# Designing a nanobody against an FMN-binding protein

The target is an FMN-binding protein from a Gammaproteobacteria bacterium, possibly a single domain of it.

Target sequence: MKRLFSNCVLWLALVSSACADTYQSPEDFLRETFAGTVPKPAVLWLTGAVREQTKAILGHEPSQLRVRYWQQGQRSAWILDEIGKEKPITTGIVIDANRIERIRVLAFRESRGWEVRHSFFTDQFKQRGLTEDQKLDGPIDGISGATLSVRALTNLARLALYFHRQIPATTHVTP

Starting nanobody binder (both chains are numbered sequentially): QVQLQESGGGLVQPGGSLRLSCAASGTVSSYSEMGWYRQAPGKERELVASILLGIPPKYAESVEGRFTISRDNVKNTLYLQMNSLKPEDTAMYYCRDFLRNSWGQGTQVTVSS

Modelled complex:
Amino acid sequence: MKRLFSNCVLWLALVSSACADTYQSPEDFLRETFAGTVPKPAVLWLTGAVREQTKAILGHEPSQLRVRYWQQGQRSAWILDEIGKEKPITTGIVIDANRIERIRVLAFRESRGWEVRHSFFTDQFKQRGLTEDQKLDGPIDGISGATLSVRALTNLARLALYFHRQIPATTHVTP
Amino acid sequence: QVQLQESGGGLVQPGGSLRLSCAASGTVSSYSEMGWYRQAPGKERELVASILLGIPPKYAESVEGRFTISRDNVKNTLYLQMNSLKPEDTAMYYCRDFLRNSWGQGTQVTVSS
């Protein structure tokens, strides 16, 4: 008496999900940030003191001429790239009144370190500010096996906070 | 590193046109600035044009109105359309990816009668 046939499920081996992935386009990130009405981008030039401080924050010479930003009131949005191990991590960062409102990995292009995209890590940045010596004003718990990606995002968070202080305040009535 | 390969240089008469191409291989961010530099004999390398998504291109004053930079992010290719060429445009032209500070090997443009 046969009770059951054992079914073998044939699975194709999944290719590693750590191939280059775009999780959200910069355009969608900006539309989400500004509720559909995205301001025109402006540029921050990486010269003089801004260039030297960028180098200090990143730990390497910046080669970019300028960085785009989108500003509305006390908020600014930044789409920044930093090399993790070998390939760029594209990160969206929103600063509100000199504090991080949101940080989100928009694209990840390596096989390891992708865990930095998850909210358990990125939520640690919410409401962080920058100290006078350009460090985050609170600790960030790292991720085992993702040290370079954690450093990249942490440095981009510091950089966005610094950049936010360097852009013009929104124009209002002067005293 | 990103590998950059320029092409499209050559010998051309004054008033002529050339289109330079820079094929990028490896990982290039569509949101990173890219640009063209040139170096004439005995001179320092100078920025000719740069392109950053969503921002008007930047041009050296000496080429504005004559040169056009463009980028095809699908093909990972940067272009420089050079019109109304002058002898002063004679130089080795280099492609640059700013994020990685990577340079191509260059393509020679020679403008002479």
């Amino acid at each position: 008496m046969k009770r059951l046939f054992s079914n073998c499920v044939l699975w194709l081996a999944l290719v590693s999900s750590a191939c280059a992935d775009t999780y959200q386009s910069p355009e969608d990130f900006l539309r989400e940030t500004f509720a559909g009405t995205v301001p025109k981008p402006a540029v921050l030039w990486l010269t003089g003191a801004v260039r030297e401080q960028t180098k200090a924050i990143l730990g390497h010479e910046p080669s970019q001429l300028r960085v785009r930003y989108w500003q509305q009131g006390q908020r600014s949005a930044w789409i920044l790239d930093e090399i993790g191990k070998e390939k760029p991590i594209t990160t969206g960062i929103v600063i509100d009144a000199n504090r991080i409102e949101r940080i989100r990995v928009l694209a990840f292009r390596e096989s390891r370190g992708w865990e930095v995209r998850h909210s358990f890590f990125t939520d640690q940045f919410k409401q962080r500010g920058l100290t006078e010596d350009q460090k985050l004003d609170g600790p960030i718990d790292g991720i085992s096996g993702a040290t370079l990606s954690v450093r990249a995002l942490t440095n981009l968070a510091r950089l966005a906070l610094y950049f936010h202080r360097q852009i013009p305040a929104t124009t209002h009535v002067t005293p | 590193q990103v590998q950059l390969q320029e092409s499209g240089g050559g010998l051309v008469q004054p008033g002529g046109s050339l289109r330079l191409s820079c094929a990028a291989s490896g990982t290039v961010s569509s949101y990173s600035e890219m640009g063209w530099y040139r170096q004439a004999p005995g001179k320092e390398r100078e920025l000719v044009a740069s392109i950053l998504l969503g921002i008007p291109p930047k041009y050296a004053e000496s080429v504005e109105g004559r040169f056009t930079i463009s980028r095809d992010n699908v093909k990972n290719t940067l272009y420089l359309q050079m019109n109304s060429l002058k002898p002063e445009d004679t130089a080795m032209y280099y492609c640059r990816d700013f994020l990685r500070n990577s340079w191509g090997q260059g393509t020679q443009v020679t403008v002479s009668s």

All structures and binding outcomes here are computed predictions, with no experiments behind them.

## Candidate 1

Would S29W and Y31R make the binder better?

Result: Probably not; predicted binding is far worse, so the starting design remains the incumbent, the best so far. In the binder's CDR1, Ser29 hydrogen-bonds to target Asp81 and Tyr31 rests against target Pro26. The mutations replace a small hydroxyl with a bulky ring, and a ring suited to proline with a charge. Either could be harmful, but the candidate has no reliable pose to inspect.

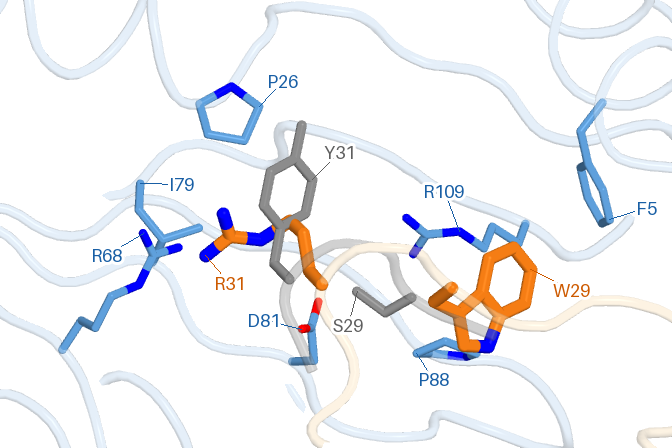
S29W and Y31R near target Pro26 and Asp81, with old side chains gray, new ones orange and target residues blue. Each close-up shows one of several predicted models, with close polar atoms joined by dashes; only those that persist from model to model count as bonds in the text.

## Candidate 2

With K58W and N101Y, does the binder hold the target more tightly?

Result: Seemingly not; its predicted grip loosens. The incumbent's Lys58, in CDR2, lies against target Trp45, and its Asn101, in CDR3, meets target Ser63. Large rigid rings may fit these places poorly, though the model cannot position the candidate with confidence.

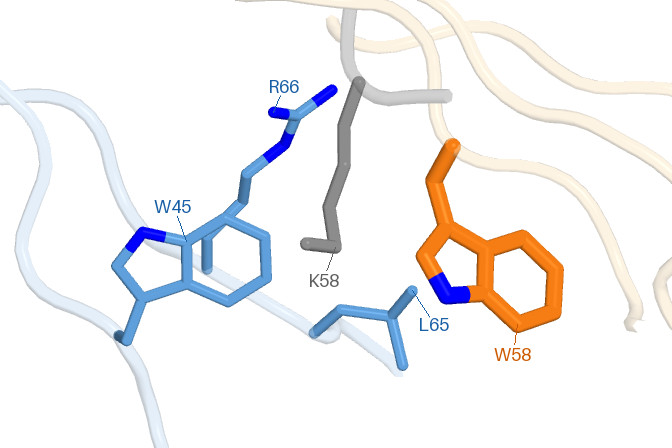
K58W beside target Trp45, Leu65 and Arg66.

## Candidate 3

Are L52D and R96T a good or a bad idea for binding?

Result: A bad idea; predicted binding drops sharply. Binder Leu52 sits against target strand residues Arg66 and Arg68, while binder Arg96 only grazes target Ser63. Aspartate might seem a natural partner for arginines, but their long side chains also offer nonpolar surface, which leucine may cover better. No dependable pose emerges to check this.

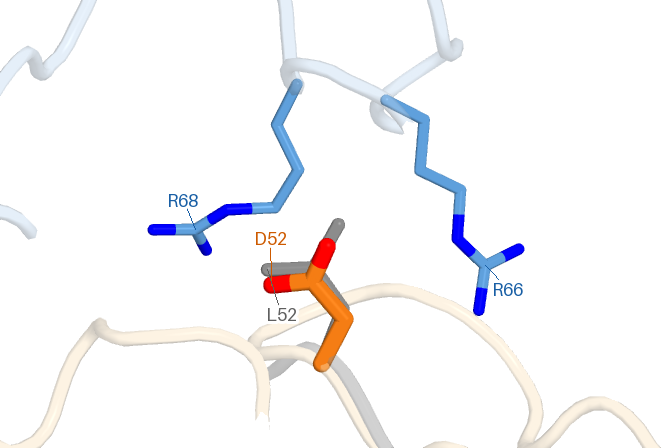
L52D near target Arg66 and Arg68, with the candidate overlaid on the incumbent's pose.

## Candidate 4

Can F98Y and R100Y be introduced without losing binding?

Result: Yes, predicted binding improves, and this candidate becomes the incumbent. In CDR3, Tyr98 preserves the phenylalanine's contacts with target Ser63, Gln64 and Leu65, including the backbone hydrogen bond to Ser63. Binder Arg100 touched target Ile83 and hydrogen-bonded to the backbone of target Glu86; Tyr100 instead leans on target Pro88. Aromatic rings pair well with proline, which may help, but the gain belongs to the two mutations together.

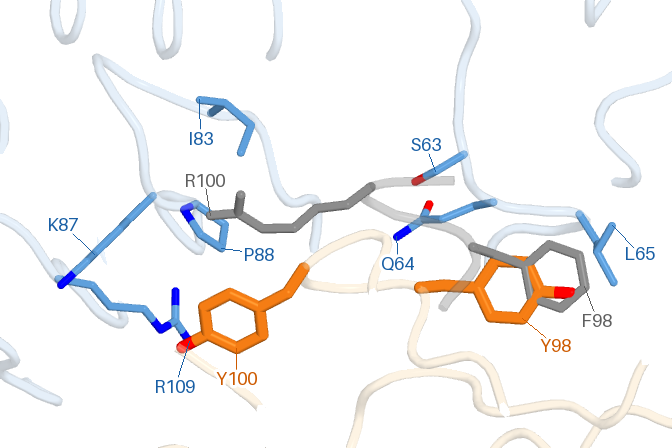
F98Y and R100Y with target Ser63, Gln64, Leu65, Ile83 and Pro88.

## Candidate 5

Do E33V and L52E increase predicted binding, decrease it or leave it unchanged?

Result: They decrease it greatly, and the pose becomes uncertain. Valine cannot make the salt bridge that binder Glu33 forms with target Arg66. Binder Leu52, against target Arg66 and Arg68, again gives way to an acid. Moving the negative charge from position 33 to 52 appears to be a poor trade.

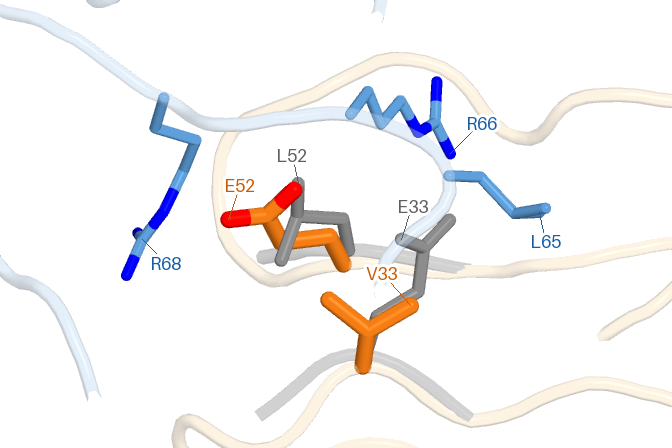
E33V and L52E near target Leu65, Arg66 and Arg68, overlaid on the incumbent's pose.

## Candidate 6

In the model, do L53N and L99E tighten or loosen the complex?

Result: They loosen the modelled complex severely, leaving no trustworthy pose. Binder Leu53 hydrogen-bonds to target Arg68 through its backbone, which asparagine could in principle also do. Binder Leu99 lies against target Asp81 and Pro88, so glutamate there would remove nonpolar surface and could repel the aspartate.

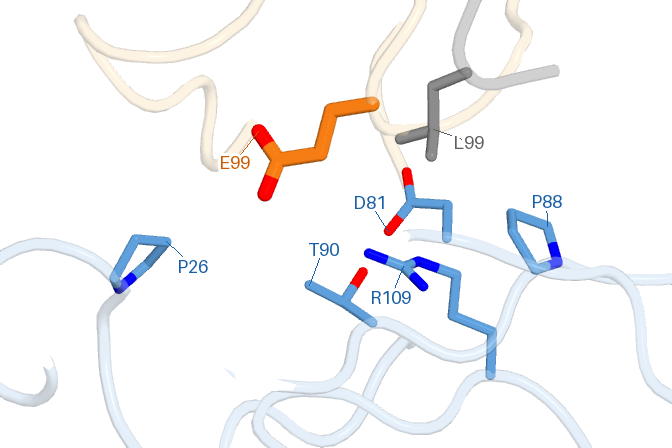
L99E among target Asp81, Pro88 and Thr90.

## Candidate 7

Would I55Q and Y100L make the binder better?

Result: Probably not; predicted binding is much worse. Binder Ile55 nestles against target Pro41, Val43 and Arg68, a largely nonpolar patch that may suit glutamine poorly. Leu100 also gives up the ring that meets target Pro88. The candidate's placement is unreliable, so both explanations are tentative.

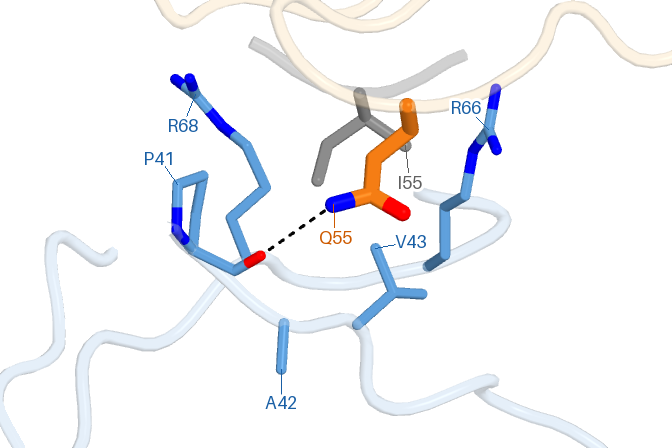
I55Q near target Pro41, Val43 and Arg68.

## Candidate 8

With S50Y and L99I, does the binder hold the target more tightly?

Result: Seemingly not; its predicted grip weakens greatly, and no convincing pose is found. Binder Ser50 just brushes target Leu65 and Arg66, where tyrosine may lack room. Isoleucine keeps position 99 hydrophobic but branches closer to the backbone, possibly altering the fit against target Asp81 and Pro88.

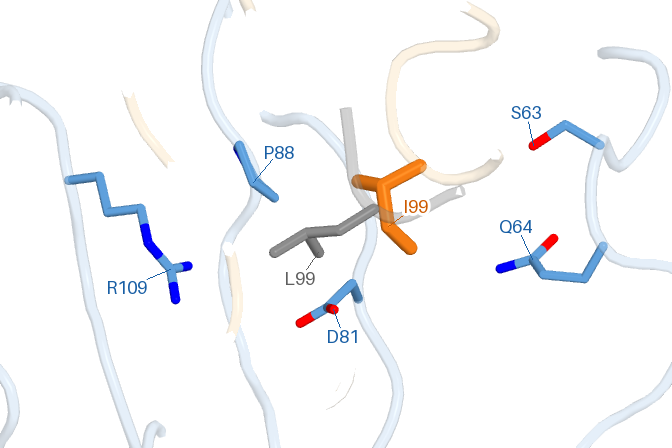
L99I near target Asp81 and Pro88.

## Candidate 9

Are G54V and Y98R a good or a bad idea for binding?

Result: A bad idea; predicted affinity falls steeply. Binder Gly54 skims target Pro41, and valine could restrict the shape of CDR2. Arg98 replaces the ring lying along target Ser63, Gln64 and Leu65 with a flexible, charged chain. Without a settled pose, the cause stays open.

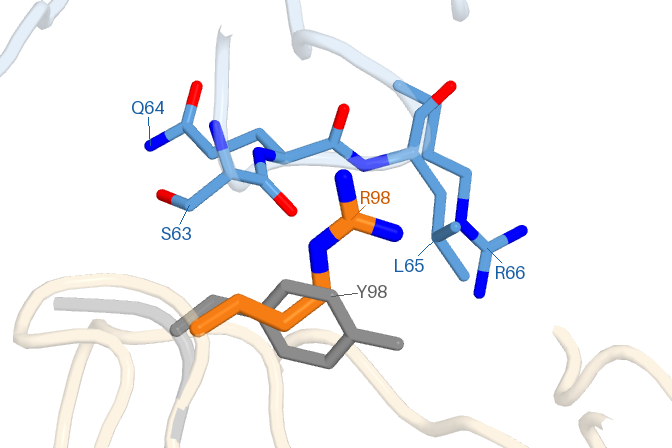
Y98R near target Ser63, Gln64 and Leu65, overlaid on the incumbent's pose.

## Candidate 10

Can S30P and L53I be introduced without losing binding?

Result: Yes, predicted binding improves, and both mutations enter the incumbent. Binder Ser30 had no consistent contact, and Pro30 only grazes target Arg109. Ile53 keeps the backbone hydrogen bond to target Arg68.

More changes elsewhere: binder Thr27, Ser29 and Tyr31 gain contacts with target Arg109, Pro88 and Thr90, respectively. Meanwhile, binder Glu33 loses its packing against target Arg66, Tyr98 its backbone bond to target Ser63, and Tyr100 its contact with target Pro88. Proline may hold CDR1 in a favorable shape, although its effect is not isolated.

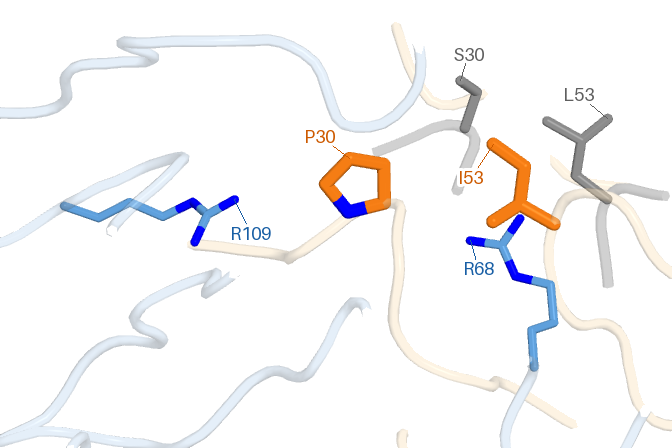
S30P and L53I with target Arg109 and Arg68.

## Candidate 11

Do S32G and K58I increase predicted binding, decrease it or leave it unchanged?

Result: They increase it, making this candidate the incumbent. Binder Gly32, like the serine before it, hardly reaches target Asp81. Ile58 keeps the lysine's contact with target Trp45 and adds target Arg66. A compact, uncharged side chain plausibly suits this spot better than lysine or the tryptophan of candidate 2, though neither replacement is tried alone.

Binder Asn101 also gains a hydrogen bond and close contact with target Ser63, while binder Glu33 and Ser50 lose backbone-mediated hydrogen bonds to target Arg66.

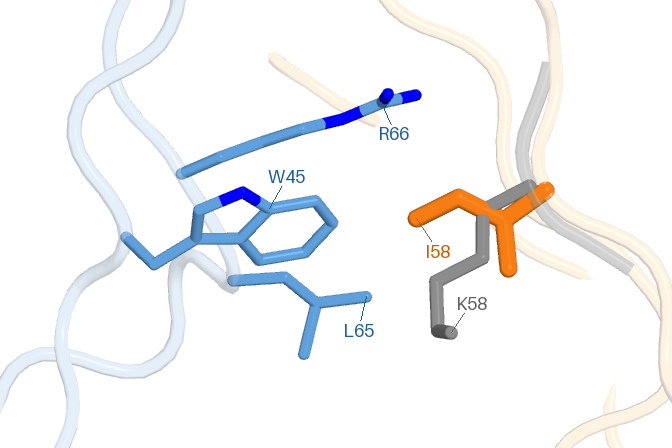
K58I beside target Trp45, Leu65 and Arg66.

## Candidate 12

In the model, do S29F and Y98F tighten or loosen the complex?

Result: They loosen the modelled complex greatly. Binder Phe29 meets target Thr90 but gives up the serine's hydrogen bond to target Asp81 and contact with Pro88. Binder Phe98 keeps target Leu65 and regains the backbone bond to Ser63, yet no longer lies closely against Ser63 or Gln64.

Binder Thr27 and Tyr31 lose target Arg109 and Thr90, and binder Glu33 loses its bond to the backbone of target Leu65. New contacts from binder Tyr31 to target Arg68 and binder Ile55 to target Arg66 apparently do not compensate.

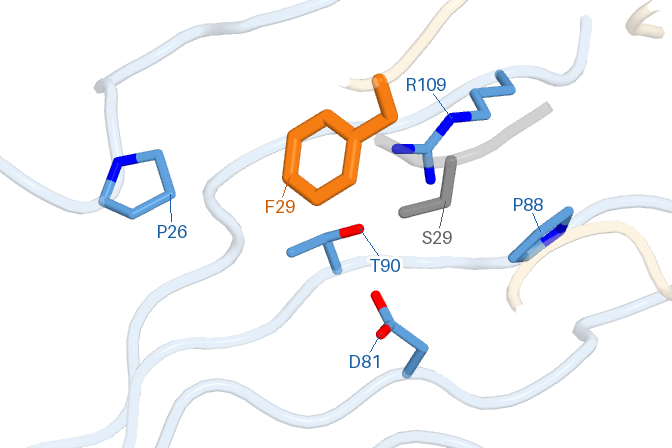
S29F among target Asp81, Pro88 and Thr90.

## Candidate 13

Would S29F and P30E make the binder better?

Result: Probably not; predicted binding is far worse. Binder Phe29 again lacks the bond to target Asp81, now only brushing it, Thr90 and Arg109. Binder Glu30 forms no lasting contact, despite the proline's closeness to target Arg109. Binder Ile55 gains target Arg66, but binder Thr27, Tyr31 and Tyr98 lose target Lys87, Thr90 and Ser63, respectively. Every candidate with a large ring at position 29 fares badly, suggesting that serine matters, though another mutation is always present.

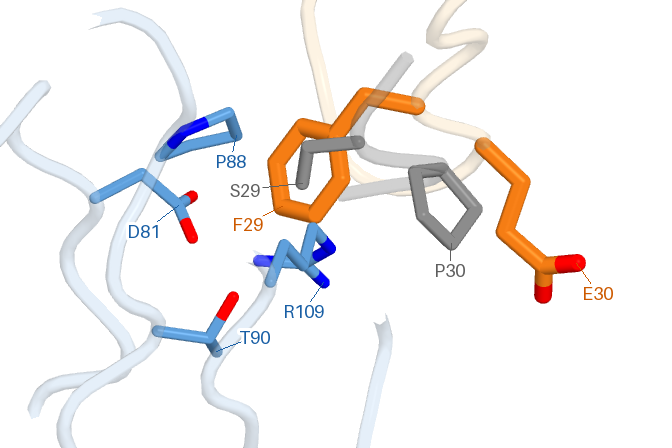
S29F and P30E near target Asp81, Pro88, Thr90 and Arg109.

## Candidate 14

With E33M and I53Q, does the binder hold the target more tightly?

Result: Seemingly not; its predicted grip is far weaker and its pose unresolved. Methionine can reproduce neither binder Glu33's salt bridge to target Arg66 nor its hydrogen bond to the backbone of target Leu65. As in candidate 5, losing this acid is a plausible cause. However, binder position 53, whose backbone bonds to target Arg68, also turns polar, as in candidate 6.

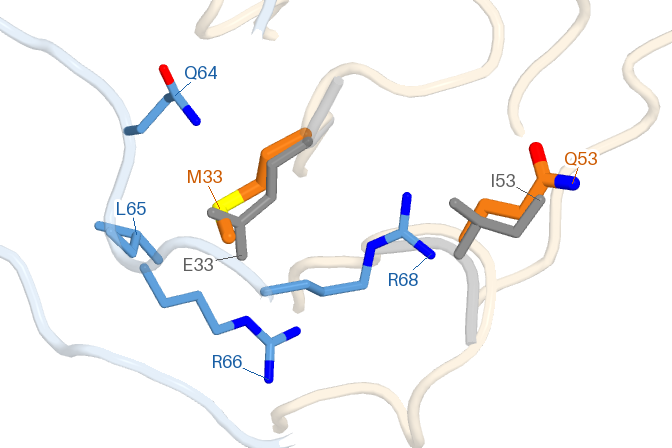
E33M and I53Q near target Leu65, Arg66 and Arg68, overlaid on the incumbent's pose.

## Candidate 15

Are T27H and R96T a good or a bad idea for binding?

Result: A bad idea; predicted binding drops. Binder His27 touches target Lys87 and Arg109 just as threonine does. Binder Thr96 loses the arginine's faint contact with target Ser63, while binder Glu33 gains a hydrogen bond to the backbone of target Arg66. These small changes do not explain the decline.

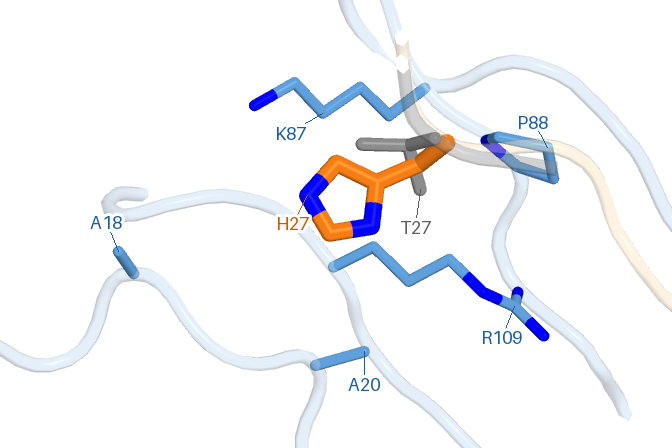
T27H beside target Lys87 and Arg109.

## The final design and what the target wants

Candidate 11 is the best overall, carrying S30P, S32G, L53I, K58I, F98Y and R100Y. Its modelled interface is confident, and its predicted binding is far better than the starting design's.

Final sequence: QVQLQESGGGLVQPGGSLRLSCAASGTVSPYGEMGWYRQAPGKERELVASILIGIPPIYAESVEGRFTISRDNVKNTLYLQMNSLKPEDTAMYYCRDYLYNSWGQGTQVTVSS

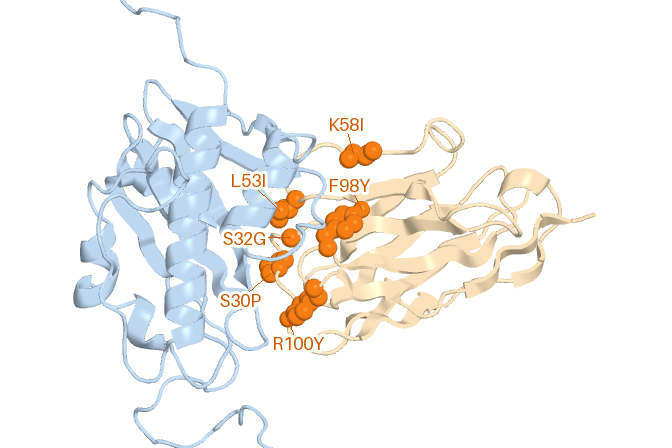
The final complex, with the target pale blue, the binder pale orange and side chains that differ from the start as orange spheres.

Because mutations come in pairs, preferences at single positions are inferences. In CDR1, the predictions favor a small hydrogen-bonding Ser29 at target Asp81, an aromatic Tyr31 against target Pro26 and Thr90, and an acidic Glu33 paired with target Arg66. Binder Pro30 and Gly32 may help through loop shape.

In CDR2, they favor aliphatic side chains: Leu52 against target Arg66 and Arg68, Ile55 on target Pro41 and Val43, and Ile58 at target Trp45. The backbones of binder Ile53 and Pro56 bond to target Arg68 and Arg66.

In CDR3, they favor Tyr98 along the target's Ser63–Leu65 loop, Leu99 and Tyr100 against target Ile83 and Pro88, and a small polar Asn101 at target Ser63.

The predictions argue against bulky rings at binder positions 29 and 50, removing the acid at 33, acids at 52 or 99, polar replacements at 53 or 55, and arginine at 31 or 98.